# Designing a Minibinder Against RlmB

The target was 23S rRNA (guanosine(2251)-2'-O)-methyltransferase RlmB, an enzyme that methylates a ribose in ribosomal RNA. Its binding site combined strands, loops and helices, with a tryptophan and a histidine among charged side chains.

Target sequence: MIVYGKNPVLELLKSSPQRIEKILIAKKTHLPKELYQVIQDCSAPVIHVEKRKLDKLSGRKQHQGIIAIIRDIEFWDPHELIKGLINNKEVLLIINHVEDPQNLGNIIRSAEVFGVHGVIIPALRSAGITETVIRASQGAIFHLKLSVVKNILNFIRLIKEEGIWIYSLERGGSDINNVTFNFPLALVIGSEGKGISPSILKDSHEIVSIPMFGKVNSLNVASATAIALFKIHNARECLTN

Starting 68-residue binder: GRSLEEEQPAARRVYERLAAEGLTANKLLVRLWTEMGEALRDLQRRSPAELEALKAEMRELIAEYEAQ

Folding the sequences together gives this model.
């Protein structure tokens, strides 16, 4: 698996340089000072190559003159992930089904930026964590605890027993500006087209909605997730005043 | 669906059963909210004011639990 681009490679080096098998840098490439310094401190082999080799390896994507080679994305054990939430003011993001790599990468980036403790995806969608998703996240994925589960509904039922609050982001729920969030919590998001299944909605403690005031009646799932995570982050910070 | 007058005593009965289990206040509230979930969703569709009243009752039960 490759990680391409200045920012994704920088975030990989800052989080888990031990995952890197080697770094390829195009000859005559200028790197930001911070990136250059963390590469020098890394034990992974650094190989200078012609730009055309990076073009070939990335399928002519915007590699910006740098590629890191890793084995694969590593997933956290979901039971170990949950231990970090219990008795803490922490947030899980449960991504039931997001197919578009740009949406998924943006959602992962938002999760990292807003201090989400971990991200849960269904095992059937774990192959969807592609090189494109990593690039779209700007490497934020390397700072997140990511877990896979076989069945989202069963996982939701399990974590409710552990005292974790379940909020589903969907139309027809309570106005998110008026919701009192309880912690620890999991935010559930659904597919771009179909949203969240009725069985998951039934097992949610609250269904929350972003109020819309225009003529267009939907938001992109990544945008909706970012707004919801911002509100949840703000609610968490207000409890410390 | 049941009225608020029916749901408030129902919530207290669930609370009293759960309070005997030695749960933390957060786990008790999660369990109470879980067991009252159909009532909460039904009231959300029918009466936002009654929904908020039931939520307030459930939170007051937890405040009572914490005071012990």
């Amino acid at each position: 698996m490759i990680v391409y681009g200045k920012n994704p490679v920088l975030e990989l080096l800052k989080s888990s340089p031990q995952r890197i098998e080697k770094i390829l840098i195009a000859k005559k490439t200028h790197l930001p000072k911070e990136l250059y310094q963390v590469i020098q401190d890394c034990s992974a082999p650094v190989i200078h190559v012609e730009k055309r080799k990076l073009d070939k390896l990335s399928g002519r994507k915007q590699h910006q003159g740098i590629i890191a080679i890793i084995r694969d994305i590593e997933f956290w054990d979901p039971h170990e992930l949950i231990k970090g939430l219990i008795n803490n003011k922490e947030v899980l993001l449960i991504i039931n089904h997001v197919e578009d790599p740009q949406n998924l990468g943006n959602i992962i980036r938002s999760a990292e930026v807003f201090g989400v403790h971990g991200v849960i995806i269904p095992a059937l969608r774990s192959a969807g964590i592609t090189e494109t998703v990593i690039r779209a996240s700007q490497g934020a994925i390397f700072h997140l605890k990511l877990s896979v589960v076989k069945n989202i509904l069963n996982f939701i039922r399990l974590i409710k027993e552990e005292g974790i609050w379940i909020y589903s982001l969907e139309r027809g729920g309570s106005d998110i500006n008026n919701v009192t969030f309880n912690f620890p919590l999991a935010l559930v998001i659904g597919s771009e087209g179909k949203g969240i299944s009725p069985s998951i909605l039934k097992d949610s403690h609250e269904i929350v909605s972003i109020p819309m005031f225009g003529k267009v009646n939907s938001l992109n799932v990544a945008s909706a997730t970012a707004i919801a995570l911002f509100k949840i982050h703000n609610a968490r910070e207000c409890l410390t005043n | 669906g049941r009225s608020l007058e029916e749901e408030q005593p129902a919530a207290r009965r669930v609370y009293e059963r759960l309070a005997a289990e030695g749960l933390t206040a957060n786990k008790l509230l999660v369990r109470l909210w879980t067991e009252m979930g159909e009532a909460l969703r039904d009231l959300q569709r029918r009466s936002p004011a009654e929904l908020e009243a039931l939520k307030a009752e459930m939170r007051e039960l937890i405040a009572e639990y914490e005071a012990q």

None of these binders was made or assayed; all structures and outcomes were computed.

The binder's second helix supplied most of the interface, reaching target Glu162, Gly163, Trp165 and His205, while its third helix offered a salt bridge to target Glu206. Below, residues belong to the binder unless assigned to the target, and the parent sequence means the best design up to that point.

## Mutant 1

Leu29Phe enlarged a residue resting on target Trp165; Met36Gln and Gly37Val changed helix 2 positions without steady contacts. When introduced together, they severely impaired predicted binding. No reliable binding arrangement emerged, leaving the cause unclear.

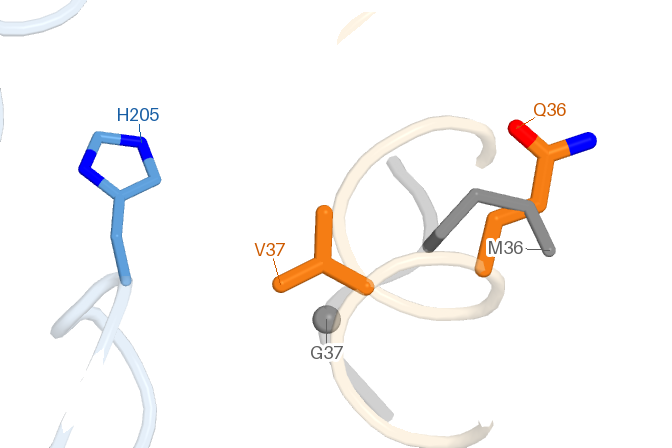
Met36Gln and Gly37Val overlaid on the parent near target His205, with old side chains gray, new ones orange and target residues blue. These views use one predicted model apiece and draw its polar contacts as dashes; only those that persist from model to model count as bonds in the text.

## Mutant 2

Asn26Phe, Lys27Tyr and Arg41Asn altered helix 2. Asn26 had hydrogen-bonded to target Trp165 and the Gly163 backbone, Lys27 had touched target Glu162, and Arg41 had engaged target Lys202. Modeling suggested that the mutations greatly loosened binding. No convincing complex formed, perhaps partly because phenylalanine cannot reproduce asparagine's hydrogen bonds.

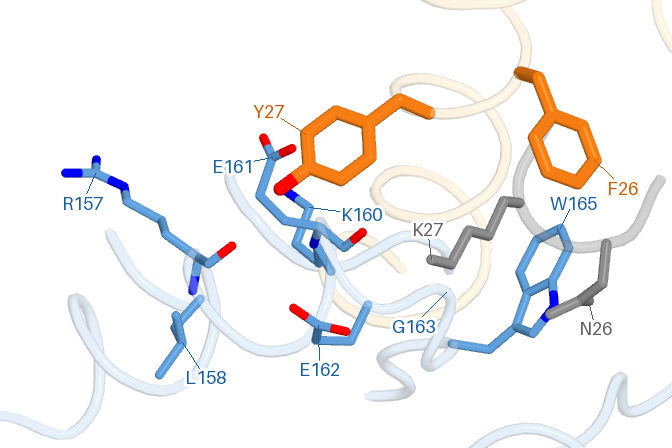
Asn26Phe and Lys27Tyr overlaid on the parent near target Glu162, Gly163 and Trp165.

## Mutant 3

Pro9Ala changed a noncontacting helix 1 residue, Leu29Phe the neighbor of target Trp165, and Thr34Ser a hydrogen-bond partner of target His205. These likely made a tighter binder, which became the parent sequence. Both contacts persisted. Phenylalanine may have fitted the tryptophan ring better, and alanine generally favors helices, but no contribution was isolated.

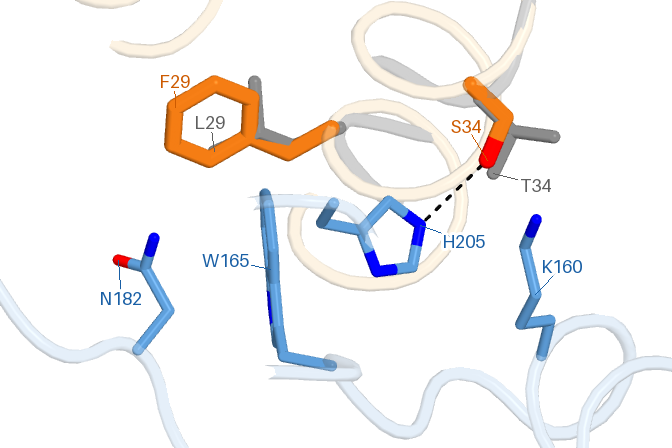
Thr34Ser and Leu29Phe beside target His205 and Trp165.

## Mutant 4

Lys27Arg kept a positive charge against target Glu162, while Gly37Val and, in helix 3, Leu51Ser changed noncontacting positions. Carrying these, the binder was expected to attach far less firmly. Its placement was uncertain, and the parent's contacts offered no explanation.

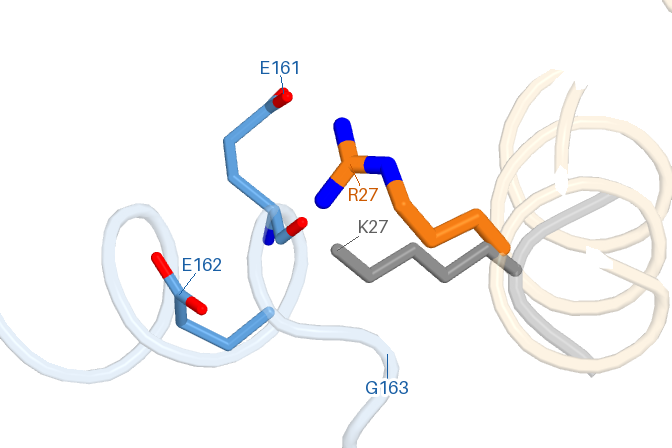
Lys27Arg overlaid on the parent near target Glu161 and Glu162.

## Mutant 5

Arg41Asp, Gln44Ser and Lys55His replaced residues that respectively bonded to the target's Lys202 backbone, grazed its loop around Gly173 and paired with its Glu206. The mutations sharply impaired predicted binding. No dependable complex resulted, plausibly because aspartate cannot donate arginine's hydrogen bonds and histidine is usually uncharged.

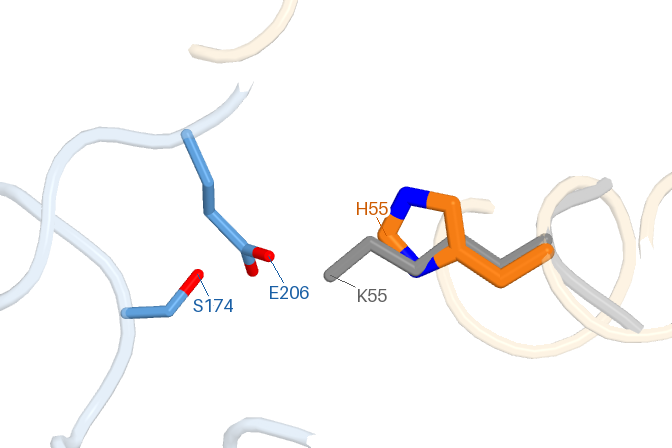
Lys55His overlaid on the parent near target Ser174 and Glu206.

## Mutant 6

Gly1Arg changed the free terminus, Phe29His the ring against target Trp165, and Ser34Thr the partner of target His205. The modeled complex suggested looser binding. Both contacts survived, and Thr34 also touched target Lys160, but Asn26 lost its bond to target Trp165 and Trp33 lost its hold on target His205. A more polar ring at position 29 may have unsettled its neighbors.

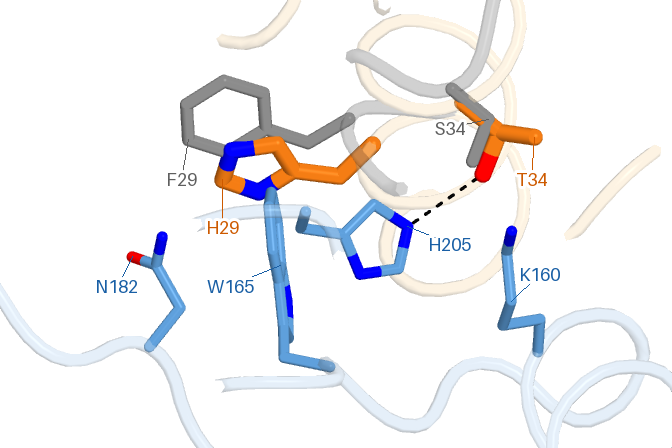
Ser34Thr and Phe29His beside target Lys160, Trp165 and His205.

## Mutant 7

Lys27Gly, Arg41Asp and Lys55Arg changed the partners of target Glu162, Lys202 and Glu206, respectively. They likely made a much looser binder, with no well-defined docking. Removing one side chain and reversing another's charge could have outweighed keeping position 55 positive.

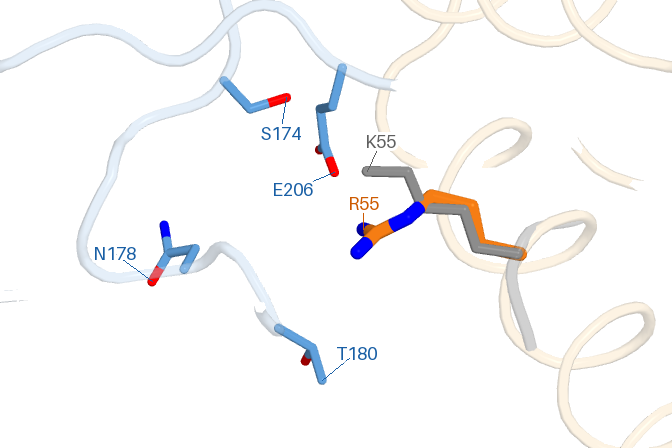
Lys55Arg overlaid on the parent near target Glu206.

## Mutant 8

Asn26Asp and Ser34His altered hydrogen-bond partners of target Gly163, Trp165 and His205; Gln44Phe altered a glancing loop contact. With these, the binder was predicted to attach much less firmly and could not be placed reliably. Aspartate lacks the amide donor that probably served the target backbone, and either new ring might have caused crowding.

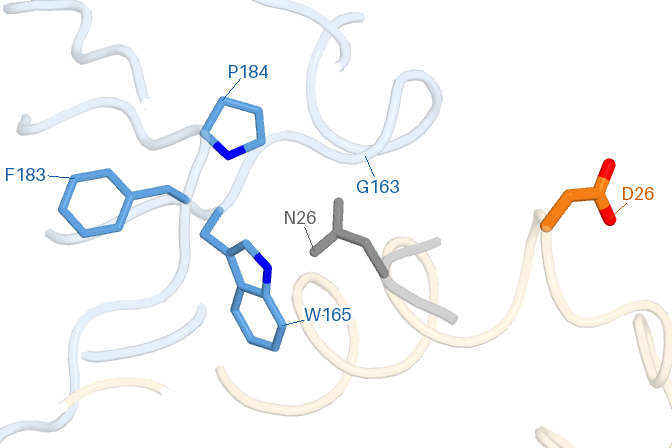
Asn26Asp overlaid on the parent near target Gly163 and Trp165.

## Mutant 9

Asn26Gln, Lys27Ser and Phe29Tyr modified the cluster contacting target Glu162, Gly163 and Trp165. When introduced, they greatly impaired computed binding, leaving no trustworthy complex. Glutamine retained the amide, but its extra length may have spoiled the hydrogen-bond geometry.

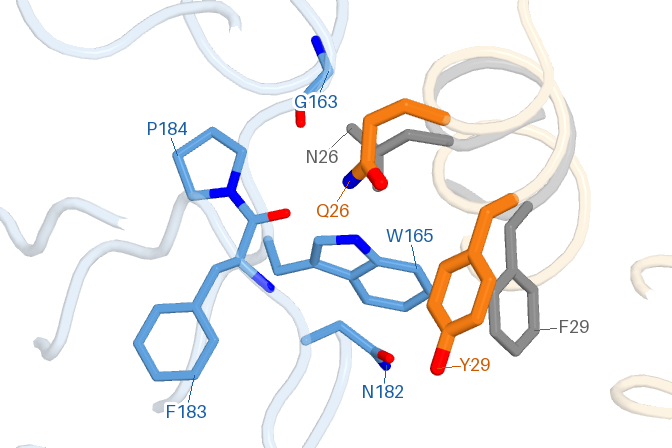
Asn26Gln and Phe29Tyr overlaid on the parent near target Gly163 and Trp165.

## Mutant 10

Lys27Ile, Arg41Lys and Gln44Val replaced residues meeting the target's Glu162, Lys202 backbone and, lightly, Gly173 loop. Modeling suggested far looser binding, without a settled orientation. Isoleucine and valine branch near the backbone and may have weakened the helix, while lysine offers fewer hydrogen-bond donors than arginine.

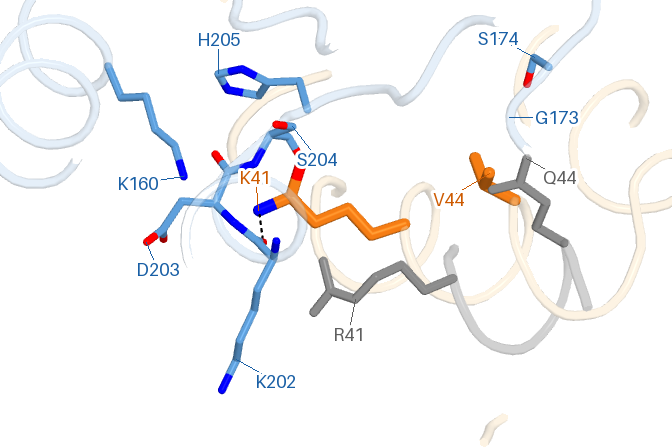
Arg41Lys and Gln44Val near target Gly173, Ser174 and Lys202.

## Mutant 11

Lys27Arg, against target Glu162, was combined with Gly37Val and Glu66Ala at noncontacting positions. The result was likely a tighter binder and became the parent sequence.

Arg27 formed a salt bridge with target Glu162 and bonded to the target's Glu161 backbone. Val37 brushed target Lys202, Ser204 and His205, and Arg41 gained backbone bonds to target Leu201 and Ser204. Arginine's broad, positive head group plausibly suited the acidic patch. Yet mutant 4 had shared two of these mutations, so their context apparently mattered.

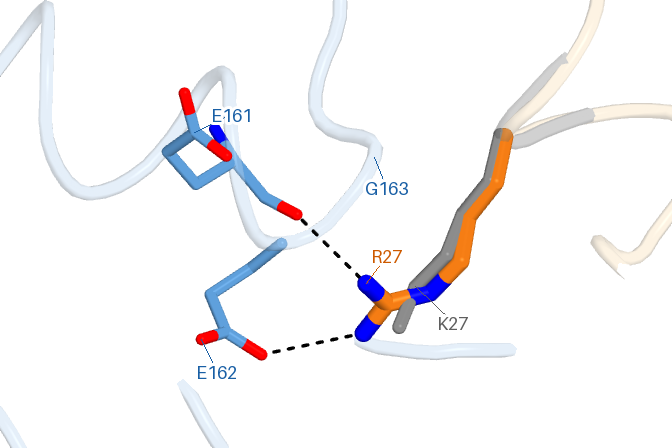
Lys27Arg beside target Glu161 and Glu162.

## Mutant 12

Ser3Thr in the opening loop, Gln8Met in helix 1 and Leu51Ser in helix 3 replaced residues without steady contacts. Carrying them, the binder was expected to attach about as firmly, and the parent sequence was retained. The new side chains also stayed clear of the target, probably explaining their neutrality.

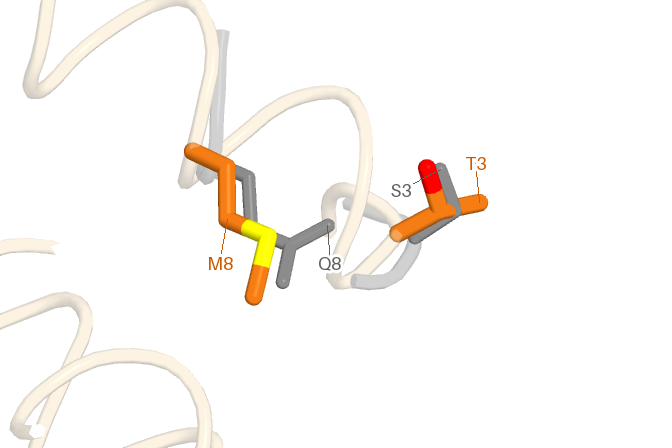
Ser3Thr and Gln8Met, with no target residue close enough to draw.

## Mutant 13

Asn26Met and Arg27Lys changed the polar links to the target's Glu161–Gly163 stretch and Trp165. Trp33Ile replaced a ring lying against target Trp165 and His205 and bonded to the latter's backbone. Together they severely impaired predicted binding. No credible complex remained, possibly because methionine and isoleucine could not supply the original hydrogen bonds.

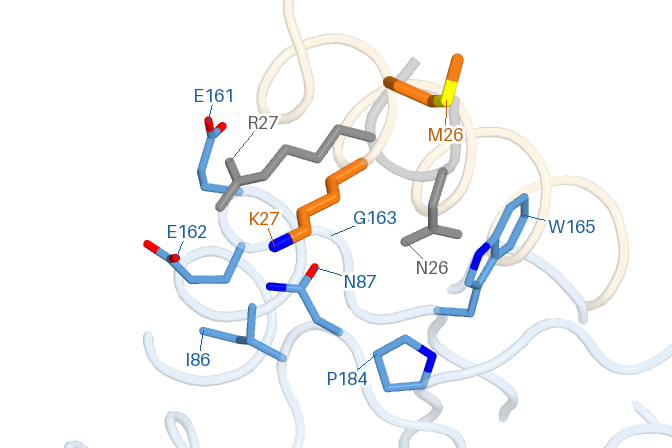
Arg27Lys and Asn26Met overlaid on the parent near target Glu162, Gly163 and Trp165.

## Mutant 14

Arg27Tyr and Lys55Leu replaced the salt-bridge partners of target Glu162 and Glu206; Gln44His replaced a residue now bonded to the target's Gly173 backbone. The model suggested much looser binding and gave no clear placement. Losing both charge pairs was a reasonable explanation.

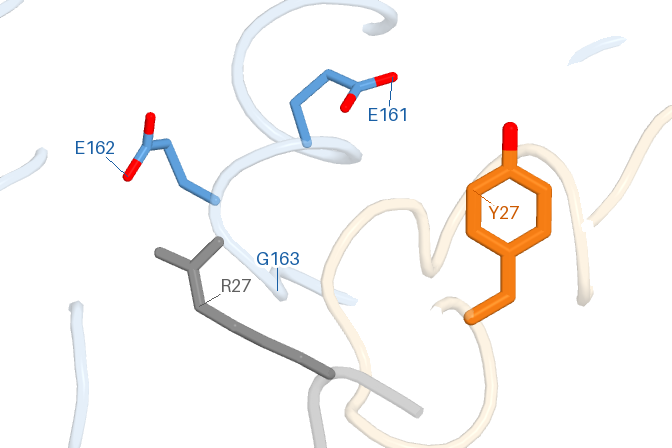
Arg27Tyr overlaid on the parent near target Glu161 and Glu162.

## Mutant 15

Ala20Arg in helix 1 and Leu51Ser changed noncontacting residues, while Glu38Pro changed one in helix 2 that skimmed target Lys202. These likely made a tighter binder, which became the parent sequence. None of the new residues contacted the target steadily, but Arg41 came to rest on target Ile207. Proline, usually disruptive in helices, may have adjusted the nearby backbone, although its effect was not isolated.

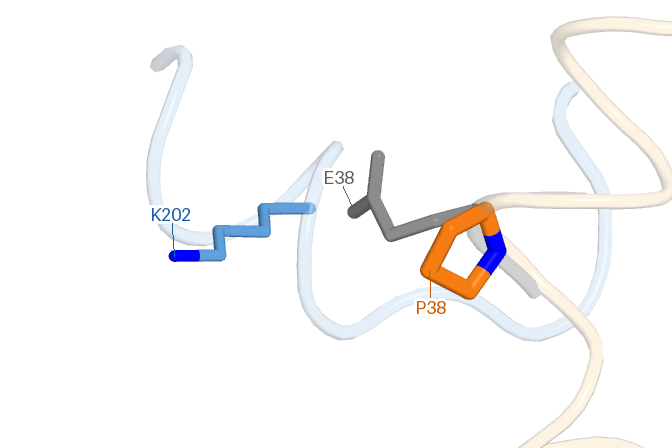
Glu38Pro near target Lys202.

## Mutant 16

Arg27Leu removed the charge facing target Glu162. In helix 3, Glu52Lys changed a noncontacting residue and Arg59Trp one that just reached target Thr180. With these, the binder was expected to attach far less firmly. Its position was unresolved, perhaps because leucine could replace none of Arg27's polar bonds.

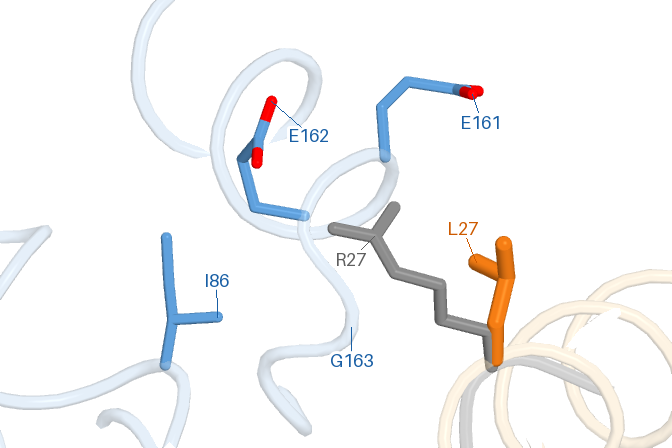
Arg27Leu overlaid on the parent near target Glu161 and Glu162.

## Mutant 17

Val30Met enlarged a residue nestled against target Gly163 and Trp165, Arg31His changed the salt-bridge partner of target Glu161, and Ser34Gln lengthened the partner of target His205. When introduced, they greatly impaired predicted binding.

Met30 additionally reached target Ile164, Gln34 switched to target Lys160, and Gln44 and Lys55 gained contacts with target Gly173 and Ser174. However, positions 27 and 31 lost their salt bridges, and Asn26 its backbone bond. The longer side chains may have shifted the helix away from these interactions.

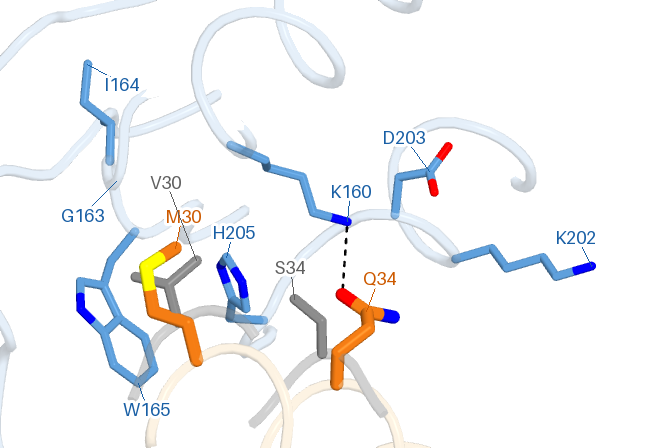
Val30Met and Ser34Gln near target Lys160, Ile164, Trp165 and His205.

## What the predictions favored

The best design was mutant 15, predicted to bind far better than the start, with a confidently modeled interface. It carried Pro9Ala, Ala20Arg, Lys27Arg, Leu29Phe, Thr34Ser, Gly37Val, Glu38Pro, Leu51Ser and Glu66Ala.

Final sequence: GRSLEEEQAAARRVYERLAREGLTANRLFVRLWSEMVPALRDLQRRSPAESEALKAEMRELIAEYAAQ

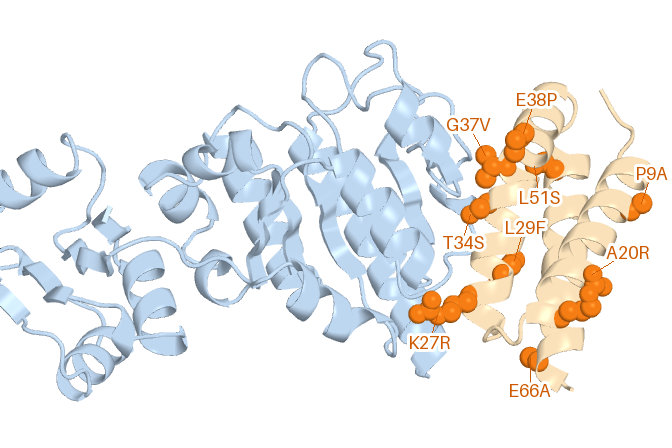
The final complex, with the target pale blue, the binder pale orange and side chains differing from the start as orange spheres.

Because mutations came in groups, individual preferences remained inferences. The predictions favored a hydrophobic cluster of Phe29, Val30 and Trp33 around target Trp165, bordered by compact hydrogen-bonding side chains: Asn26 for target Gly163 and Trp165, and Ser34 for target His205. They also favored positive Arg27, Arg31 and Lys55 opposite target Glu162, Glu161 and Glu206, respectively, with Arg41 bonding to the target backbone at Leu201 and Ser204.

They argued against combinations that replaced Asn26, Trp33, Arg41 or Lys55, removed the charge at position 27, or put polar rings at 29 or bulkier side chains at 30 and 34.